The target is human V-set and immunoglobulin domain-containing protein 10, specifically an Ig-like C2-type domain.

Target sequence: PSLLSEPMKTCFTGGNVTLTCQVSGAYPPAKILWLRNLTQPEVIIQPSSRHLITQDGQNSTLTIHNCSQDLDEGYYICRADSPVGVREMEIWLS

Starting antibody Fv, numbered sequentially along each chain: VH: EVQLEESGGGLVTPGGSLRLSCAASGYTSNVIYASWVRQTPEKRLEWVAFIRLGSGRTSYPDTVKGRFTISRDDAKNTLYLQMSSLQSEDTAMYYCTRRYKPEAEYWGRGTTLTVSS VL: QAVVTQESALTTSPGETVTLTCRSSTGAITGSYYANWVQEKPDHLFTGLIGATSVRNAGVPVRFSGSLIGGKAALTITGAQTEDEAIYFCALKSNYEWVFGGGTKLTVL

Structure prediction before any mutation:
């Protein structure tokens, strides 16, 4: 599958930001995961009060509420996992 | 400031093996991935190995797949390229690169590999 | 397999604006590809200029900018200076695979 996302996004402290990841060329639709690159091994982001994750077939979004530099700055990875392979793209949040 | 220094290049006969090293110094946080890129005598640039540092996932073009292996030693802040079954078309200047932010990669100074009988 | 094409050579003068282009053989460059621009100076000195199509590296003069124009990646130098004489490579990145262009030799006279 092919991925389309934005290479970077900005969130003001206390605000919200939405990261978007679009998959194309996958049947059935790929499983889309959001990863945080803060620690090793990387952590799969789970839905929570601060993280809203949606997926509508070919699109997934991660919305981060109440941004703070200490908690949220850095790379996020969108991973599309399908029977024909795995694709990833990175998004820098500042 | 980030500095990258490659070493280990030299003259190798066809079929031989060699390991290149790339020591990183300066700021090393927020590195998302690293790679090896070579410049051939014809001045063409080719990517030859990639590693995403968080997951350890690697990728190679078909021209070197199965012969080249990228790896790292995080304690030494060093990247490696193990090359085997070397052929004359592998002759090139080899550079390591690292990507920190969505900026373009930072490059080392290069080390020369010559494959000749 | 994609082939990335750049102008082989361009000539400009100090103070002029020049645009270098980067085209993919597989079609228009869209947001699924991240274009990167790298400058090569003697002696094999490579300096990253622009990543993610338009993001300038720290320390790179503001006269360098990157964009997508008409399905091509573009590096624009606004107000070229004599020290900008160099070879400029475009690299298209998609999911851990990179393809480099052949480089553009920029002469500033």
């Amino acid at each position: 599958p092919s991925l389309l996302s934005e290479p970077m996004k900005t969130c003001f402290t206390g605000g919200n930001v939405t990261l978007t990841c679009q998959v194309s060329g996958a049947y059935p639709p790929a499983k889309i995961l959001w990863l945080r690159n803060l620690t090793q091994p990387e952590v799969i982001i789970q839905p929570s009060s601060r993280h809203l994750i949606t997926q509508d077939g070919q699109n997934s979004t991660l919305t981060i509420h109440n941004c703070s530099q200490d908690l949220d700055e850095g790379y996020y990875i969108c991973r599309a996992d399908s029977p024909v392979g795995v694709r990833e793209m990175e998004i820098w949040l500042s | 400031e980030v500095q990258l220094e490659e070493s280990g290049g030299g003259l190798v006969t066809p079929g031989g093996s060699l390991r290149l090293s790339c020591a990183a110094s300066g700021y090393t946080s927020n590195v998302i991935y690293a790679s090896w890129v070579r410049q051939t005598p014809e001045k063409r640039l080719e990517w030859v190995a990639f590693i995403r540092l968080g997951s350890g996932r690697t990728s190679y073009p078909d021209t070197v797949k199965g012969r080249f292996t990228i790896s790292r030693d995080d304690a030494k802040n060093t990247l490696y390229l193990q090359m085997s079954s070397l052929q004359s078309e592998d002759t090139a200047m080899y550079y390591c690169t690292r990507r920190y932010k969505p900026e373009a990669e930072y490059w080392g100074r290069g080390t020369t590999l010559t494959v000749s009988s | 397999q994609a082939v990335v094409t750049q102008e082989s050579a361009l000539t400009t003068s100090p103070g002029e604006t020049v645009t270098l282009t980067c085209r993919s053989s597989t079609g228009a460059i869209t947001g699924s590809y991240y274009a990167n621009w790298v400058q090569e100076k003697p002696d094999h000195l490579f300096t990253g200029l622009i990543g993610a199509t338009s993001v300038r590296n720290a320390g790179v003069p503001v006269r360098f900018s990157g964009s997508l124009i008409g399905g091509k990646a573009a590096l624009t130098i606004t107000g070229a200076q004599t020290e900008d004489e160099a070879i400029y490579f475009c690299a298209l990145k998609s999911n851990y695979e990179w393809v480099f262009g052949g480089g553009t030799k920029l002469t500033v006279l």

Every structure and binding outcome here comes from prediction, and nothing was measured.

## Variant 1: CDR-H1 and CDR-H3

With VH N30Q + I32L + K101R, predicted affinity rose over the starting design. VH Q30 left target W92 for the N37–L38 loop. VH L32 kept its predecessor's contact with target Y75 but exchanged I77 for N37 and E90. VH R101, like the lysine, lay against target W92 and made a backbone hydrogen bond to Y75.

Nearby, VH V31 and G54 gained backbone hydrogen bonds to target N37 and E42, respectively, and VH R57 formed a salt bridge with E88. Closer engagement of the target's loop may explain the gain, though no single change can be credited. This became the current lead.

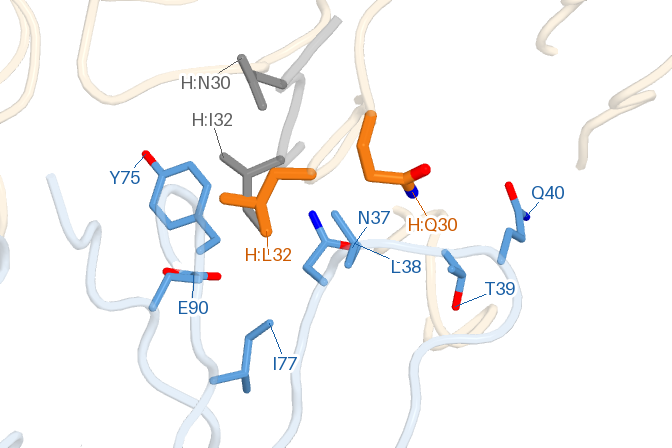
VH I32L and N30Q near target N37, L38 and Y75, with old side chains gray, new ones orange and target residues blue. Dashes in these pictures mark polar contacts in a single prediction; some don't hold up in repeat predictions, and the text doesn't count them.

## Variant 2: CDR-H1 and CDR-H2

VH L32F + R57Y was predicted to bind more weakly than the current lead. The phenylalanine reached the same residues as leucine, but the uncharged tyrosine only grazed target E88, giving up the salt bridge and the contact with V86. VH Q30 and V31 also lost their hold on the target's loop.

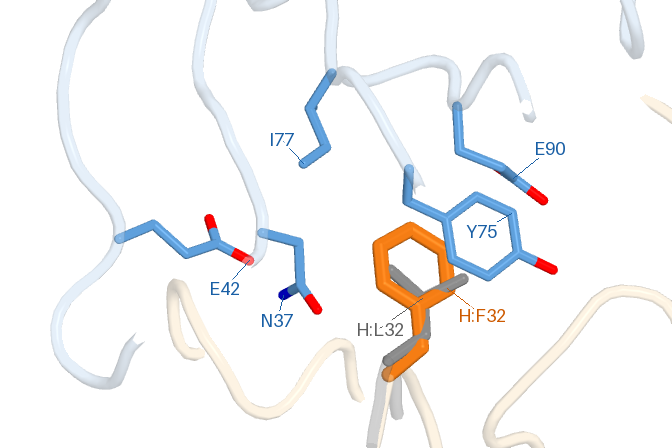
VH L32F among target N37, Y75, I77 and E90.

## Variant 3: CDR-H1, CDR-H3 and CDR-L2

Predicted affinity fell sharply with VH L32V + R99L and VL V55M. The shorter VH V32 retained only target Y75, and neighboring hydrogen bonds to N37 and Q40 disappeared, suggesting that valine underfilled the site. VH position 99 remained marginal, while VL M55 added target P7 to its M8 contact.

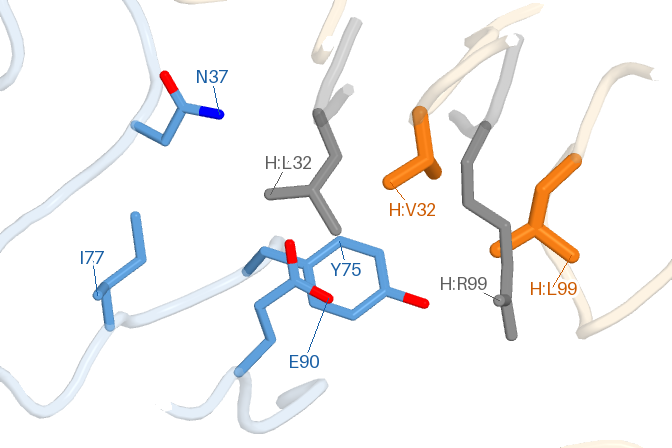
VH L32V and R99L near target N37, Y75 and E90.

## Variant 4: CDR-H1 and CDR-H2

VH Y33H + R57H was expected to be a weaker binder. VH H33 gained just a glancing contact with target E90. VH H57, shorter than arginine and mostly neutral, lost V86 and E88, and the backbone bonds from VH V31 and G54 went too. The current lead stayed.

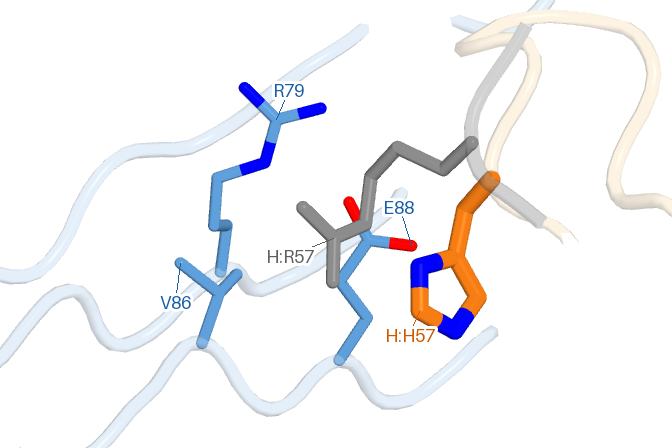
VH R57H beside target R79, V86 and E88.

## Variant 5: CDR-H2 and CDR-L3

VH L53F + VL K93R increased predicted affinity. VH F53 rested against target Q40, where leucine had made a backbone hydrogen bond. VL R93 preserved the salt bridge to target E90, a carboxylate well suited to arginine's flat, charged head. VL Y34 now also leaned on E90, and VL N95 added a bond to the V86 backbone.

These gains may have outweighed losing the VH V31–target N37 bond and the VH R57–target E88 salt bridge, which was evidently dispensable here. Both changes entered the current lead.

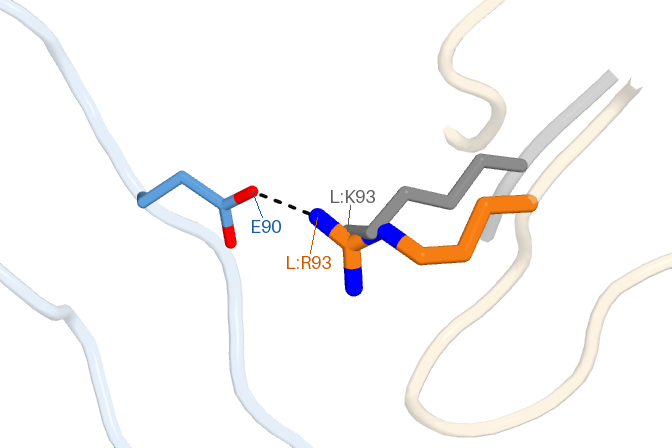
VL K93R facing target E90.

## Variant 6: CDR-H1, CDR-H3 and CDR-L1

For VH L32W + Y100R and VL Y34H, predicted affinity dropped steeply. The bulky VH W32 traded target N37 for I77, while VH position 100 stayed peripheral. VL H34 kept tyrosine's packing but not its hydrogen bond to the target E90 backbone. The VH G54–target E42 bond also broke, and new polar contacts elsewhere apparently did not compensate.

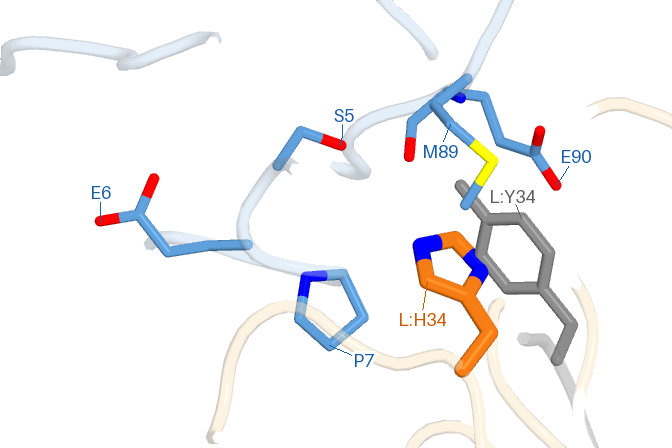
VL Y34H near target P7, M89 and E90.

## Variant 7: CDR-H2

VH R52T + R57M was predicted to bind far more weakly. In the current lead, VH R52 lay across target I77 and formed salt bridges with E42 and E88, despite the nearby positive R79. Threonine has neither that reach nor that charge. The variant could not be docked confidently, so this explanation rests on the lead's contacts.

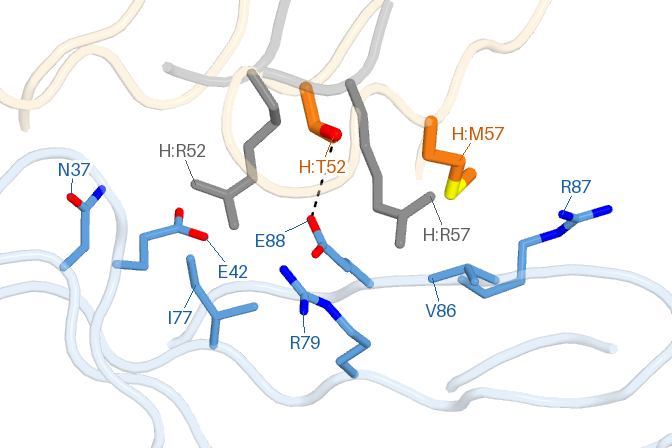
VH R52T and R57M near target E42, R79 and E88.

## Variant 8: CDR-H2 and CDR-H3

A large decrease in predicted affinity followed VH R52N + R101I, and the binding geometry was again uncertain. Asparagine can donate hydrogen bonds but cannot balance the charge of target E42 and E88. The arginine lying against target W92 was removed too, so either change could have contributed.

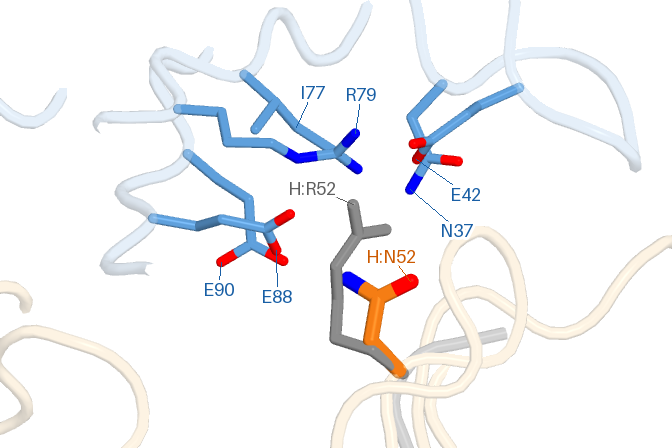
VH R52N near target E42, I77 and E88.

## Variant 9: CDR-H2 and CDR-L1

VH G54K + VL Y34V was expected to be a much weaker binder. No reliable complex emerged. Lysine may crowd the spot where glycine bonded backbone to backbone with target E42. Valine lacks the ring and hydroxyl of VL Y34, which had covered target P7, M89 and E90.

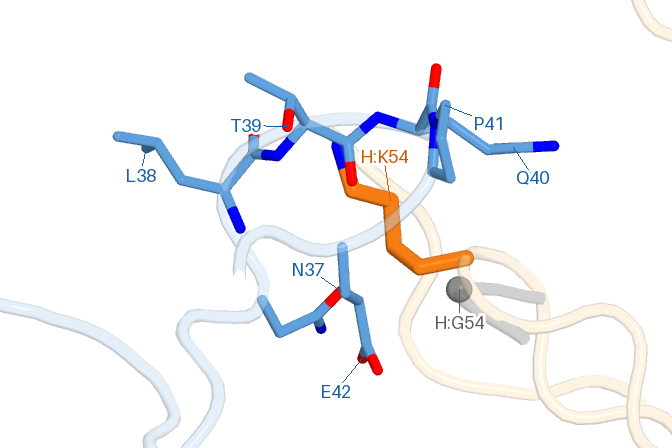
VH G54K beside target N37 to E42, with the variant laid onto the earlier design's pose.

## Variant 10: CDR-H1 and CDR-H3

VH Q30N + E105K was predicted to bind more tightly. The restored asparagine hydrogen-bonded to the backbone of target N37 and L38, where glutamine had merely rested on L38. In the starting design it had touched W92 instead, so its role depended on its surroundings.

VH position 105 made no stable contact before or after, although the charge reversal might suit this glutamate-bearing surface at a distance. The variant became the current lead despite losing the VH R101–target Y75 bond and the VL Y34–target P7 contact.

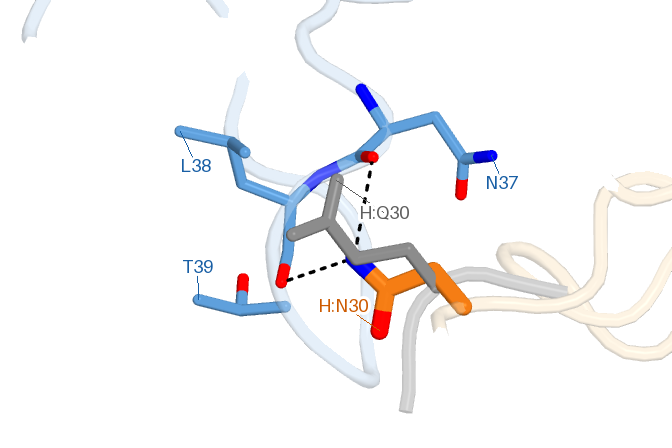
VH Q30N beside target N37, L38 and T39.

## Variant 11: CDR-H2 and CDR-H3

Predicted affinity decreased with VH G54N + Y100K. VH N54 hydrogen-bonded to target N37 and the T39 backbone and nestled against the loop, but glycine's backbone bond to E42 was gone. VH L32 also lost target N37, while VH position 100 still only brushed Y75. The added contacts may have come at the cost of the original fit.

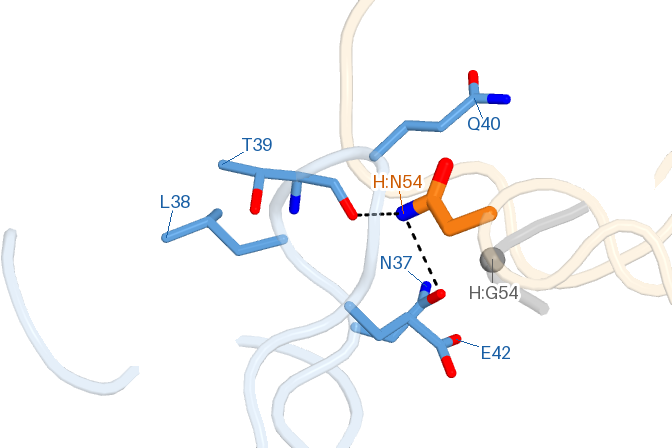
VH G54N near target N37, T39, Q40 and E42.

## Variant 12: CDR-H1, CDR-H3 and CDR-L3

VH L32G + P102Y and VL S94Y lowered predicted affinity greatly. The complex was too uncertain to assign contacts. Glycine removed the leucine against target Y75, while large rings replaced a compact proline beside Y75 and W92 and a serine hydrogen-bonded to R87. A cavity and crowding are both plausible causes.

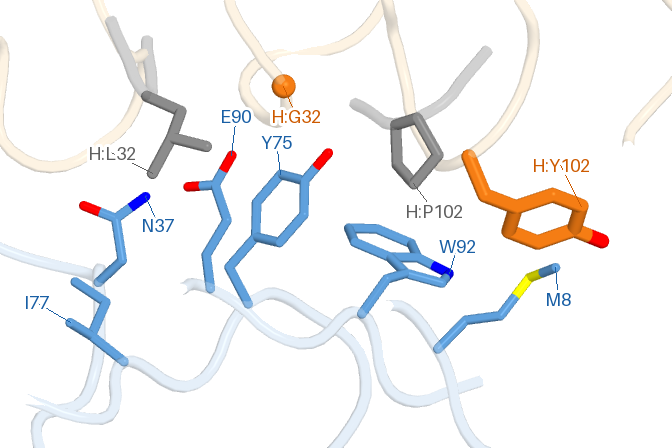
VH P102Y and L32G near target Y75, E90 and W92.

## Variant 13: CDR-L3

VL R93Y + N95Y was predicted to bind much more weakly. VL Y93 offered target E90 a neutral hydrogen bond in place of a salt bridge. VL Y95 kept the bond to the target V86 backbone but lost that to E88. Losing both charge pairing and part of the hold on this strand probably mattered.

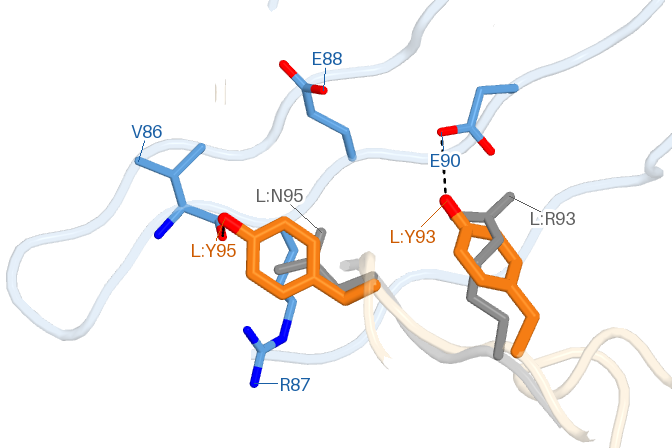
VL N95Y and R93Y along target V86, R87, E88 and E90.

## Variant 14: CDR-H1, CDR-H2 and CDR-H3

With VH V31N + R52H + P102Y, predicted affinity fell a long way, and no dependable pose was found. VH V31 had only skimmed target N37, making the other changes likelier causes. Histidine is a poor stand-in for arginine between target E42 and E88, and tyrosine may not fit proline's space beside W92.

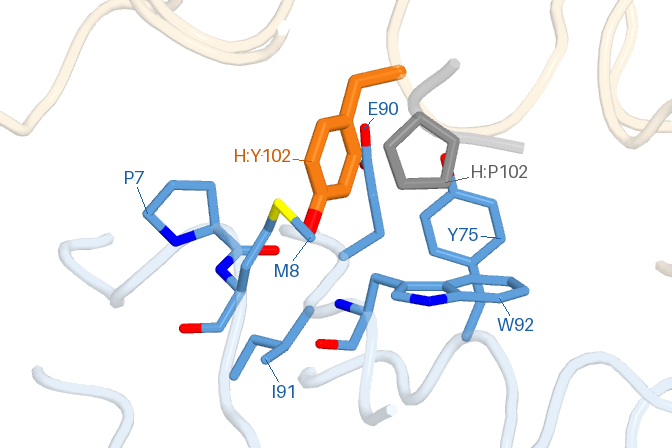
VH P102Y near target Y75 and W92, with the variant laid onto the earlier design's pose.

## Variant 15: CDR-H1 and CDR-H2

VH L32Y + S55D decreased predicted affinity markedly. Tyrosine preserved leucine's partners, so its contacts did not explain the drop. Where serine had hardly touched the target, VH D55 put a negative charge against E42, and the adjacent VH G54 backbone bond vanished. Repulsion is a likely contributor, which the returning VH R57–target E88 salt bridge did not offset.

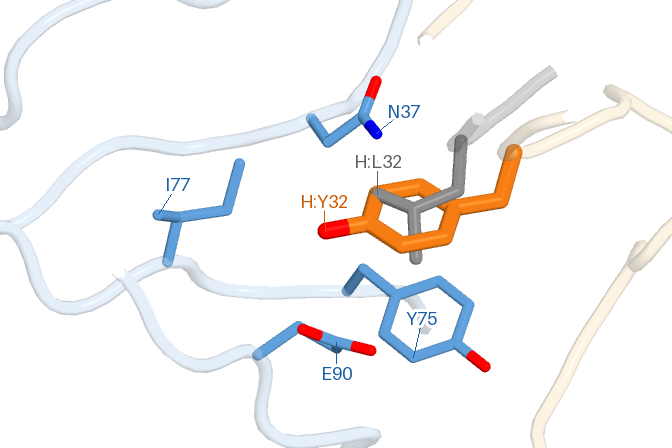
VH L32Y among target N37, Y75, I77 and E90.

## Variant 16: CDR-H2 and CDR-L3

VH R52T + G54T and VL N95Y gave a far weaker predicted binder. VH T52 made no lasting contact, forfeiting the salt bridges. VH T54 touched target N37 and I77 instead of bonding to E42. VL Y95 stayed on target R87 but reached toward L3, abandoning the V86 and E88 backbone. All these positions lost their earlier polar partners.

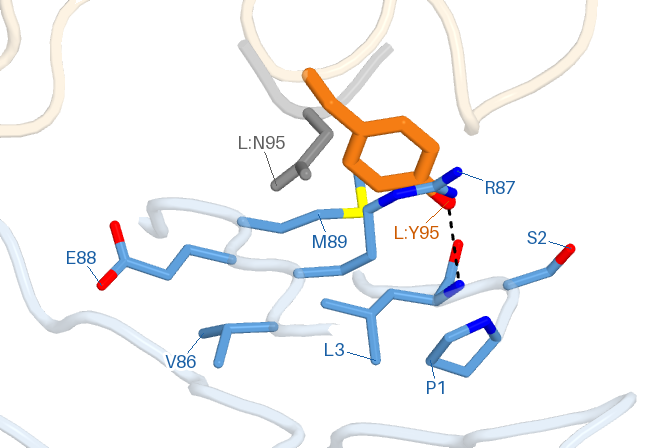
VL N95Y near target L3, V86, R87 and E88.

## Variant 17: CDR-L3

Predicted affinity fell with VL S94R + N95Q. Serine's hydrogen bond to target R87 was lost, and the arginine, possibly repelled by R87, found no stable partner. The longer VL Q95 still bonded to the target E88 backbone but missed V86, and VL Y96 no longer packed against E88. The current lead was retained.

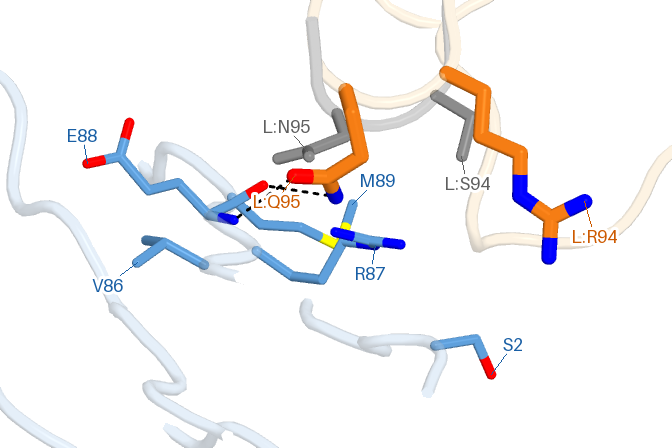
VL N95Q and S94R near target V86, R87 and E88.

## The final design and what the target wants

Variant 10 was the best overall, with a confidently modelled interface and much higher predicted affinity than the start. It carried VH I32L + L53F + K101R + E105K and VL K93R.

Final sequence: VH: EVQLEESGGGLVTPGGSLRLSCAASGYTSNVLYASWVRQTPEKRLEWVAFIRFGSGRTSYPDTVKGRFTISRDDAKNTLYLQMSSLQSEDTAMYYCTRRYRPEAKYWGRGTTLTVSS VL: QAVVTQESALTTSPGETVTLTCRSSTGAITGSYYANWVQEKPDHLFTGLIGATSVRNAGVPVRFSGSLIGGKAALTITGAQTEDEAIYFCALRSNYEWVFGGGTKLTVL

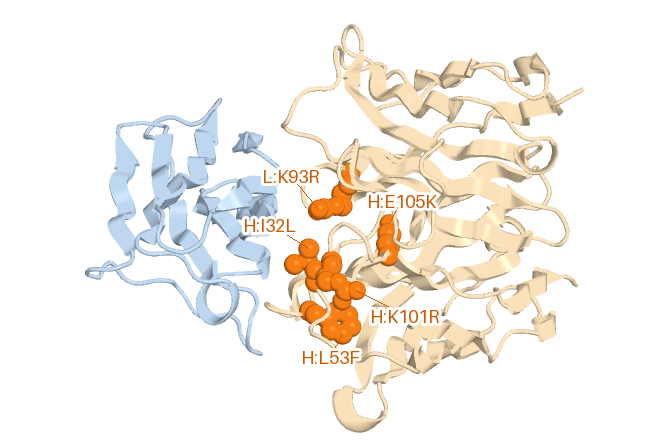
The final complex, with the target pale blue, the binder pale orange and side chains that differ from the start as orange spheres.

The predictions favor long, positive side chains facing the target's glutamates: VH R52 for E42 and E88, and VL R93 for E90. They favor small polar residues along the target's backbone, with VH N30 at N37–L38 and VL N95 at V86–E88, plus VL S94 beside R87 and VH G54 at E42. For packing, they favor a medium aliphatic VH L32 at target Y75, VH R101 and the compact P102 at W92, VH R57 at V86, and VL Y34 and Y96 over E88–E90.

The predictions argue against removing the VH R52 charge, placing an acid beside target E42 or a base at VL 94, enlarging VH G54, VH P102 or VL N95, and making VH 32 smaller or aromatic. Because every variant combined changes, these preferences remain inferences about individual positions.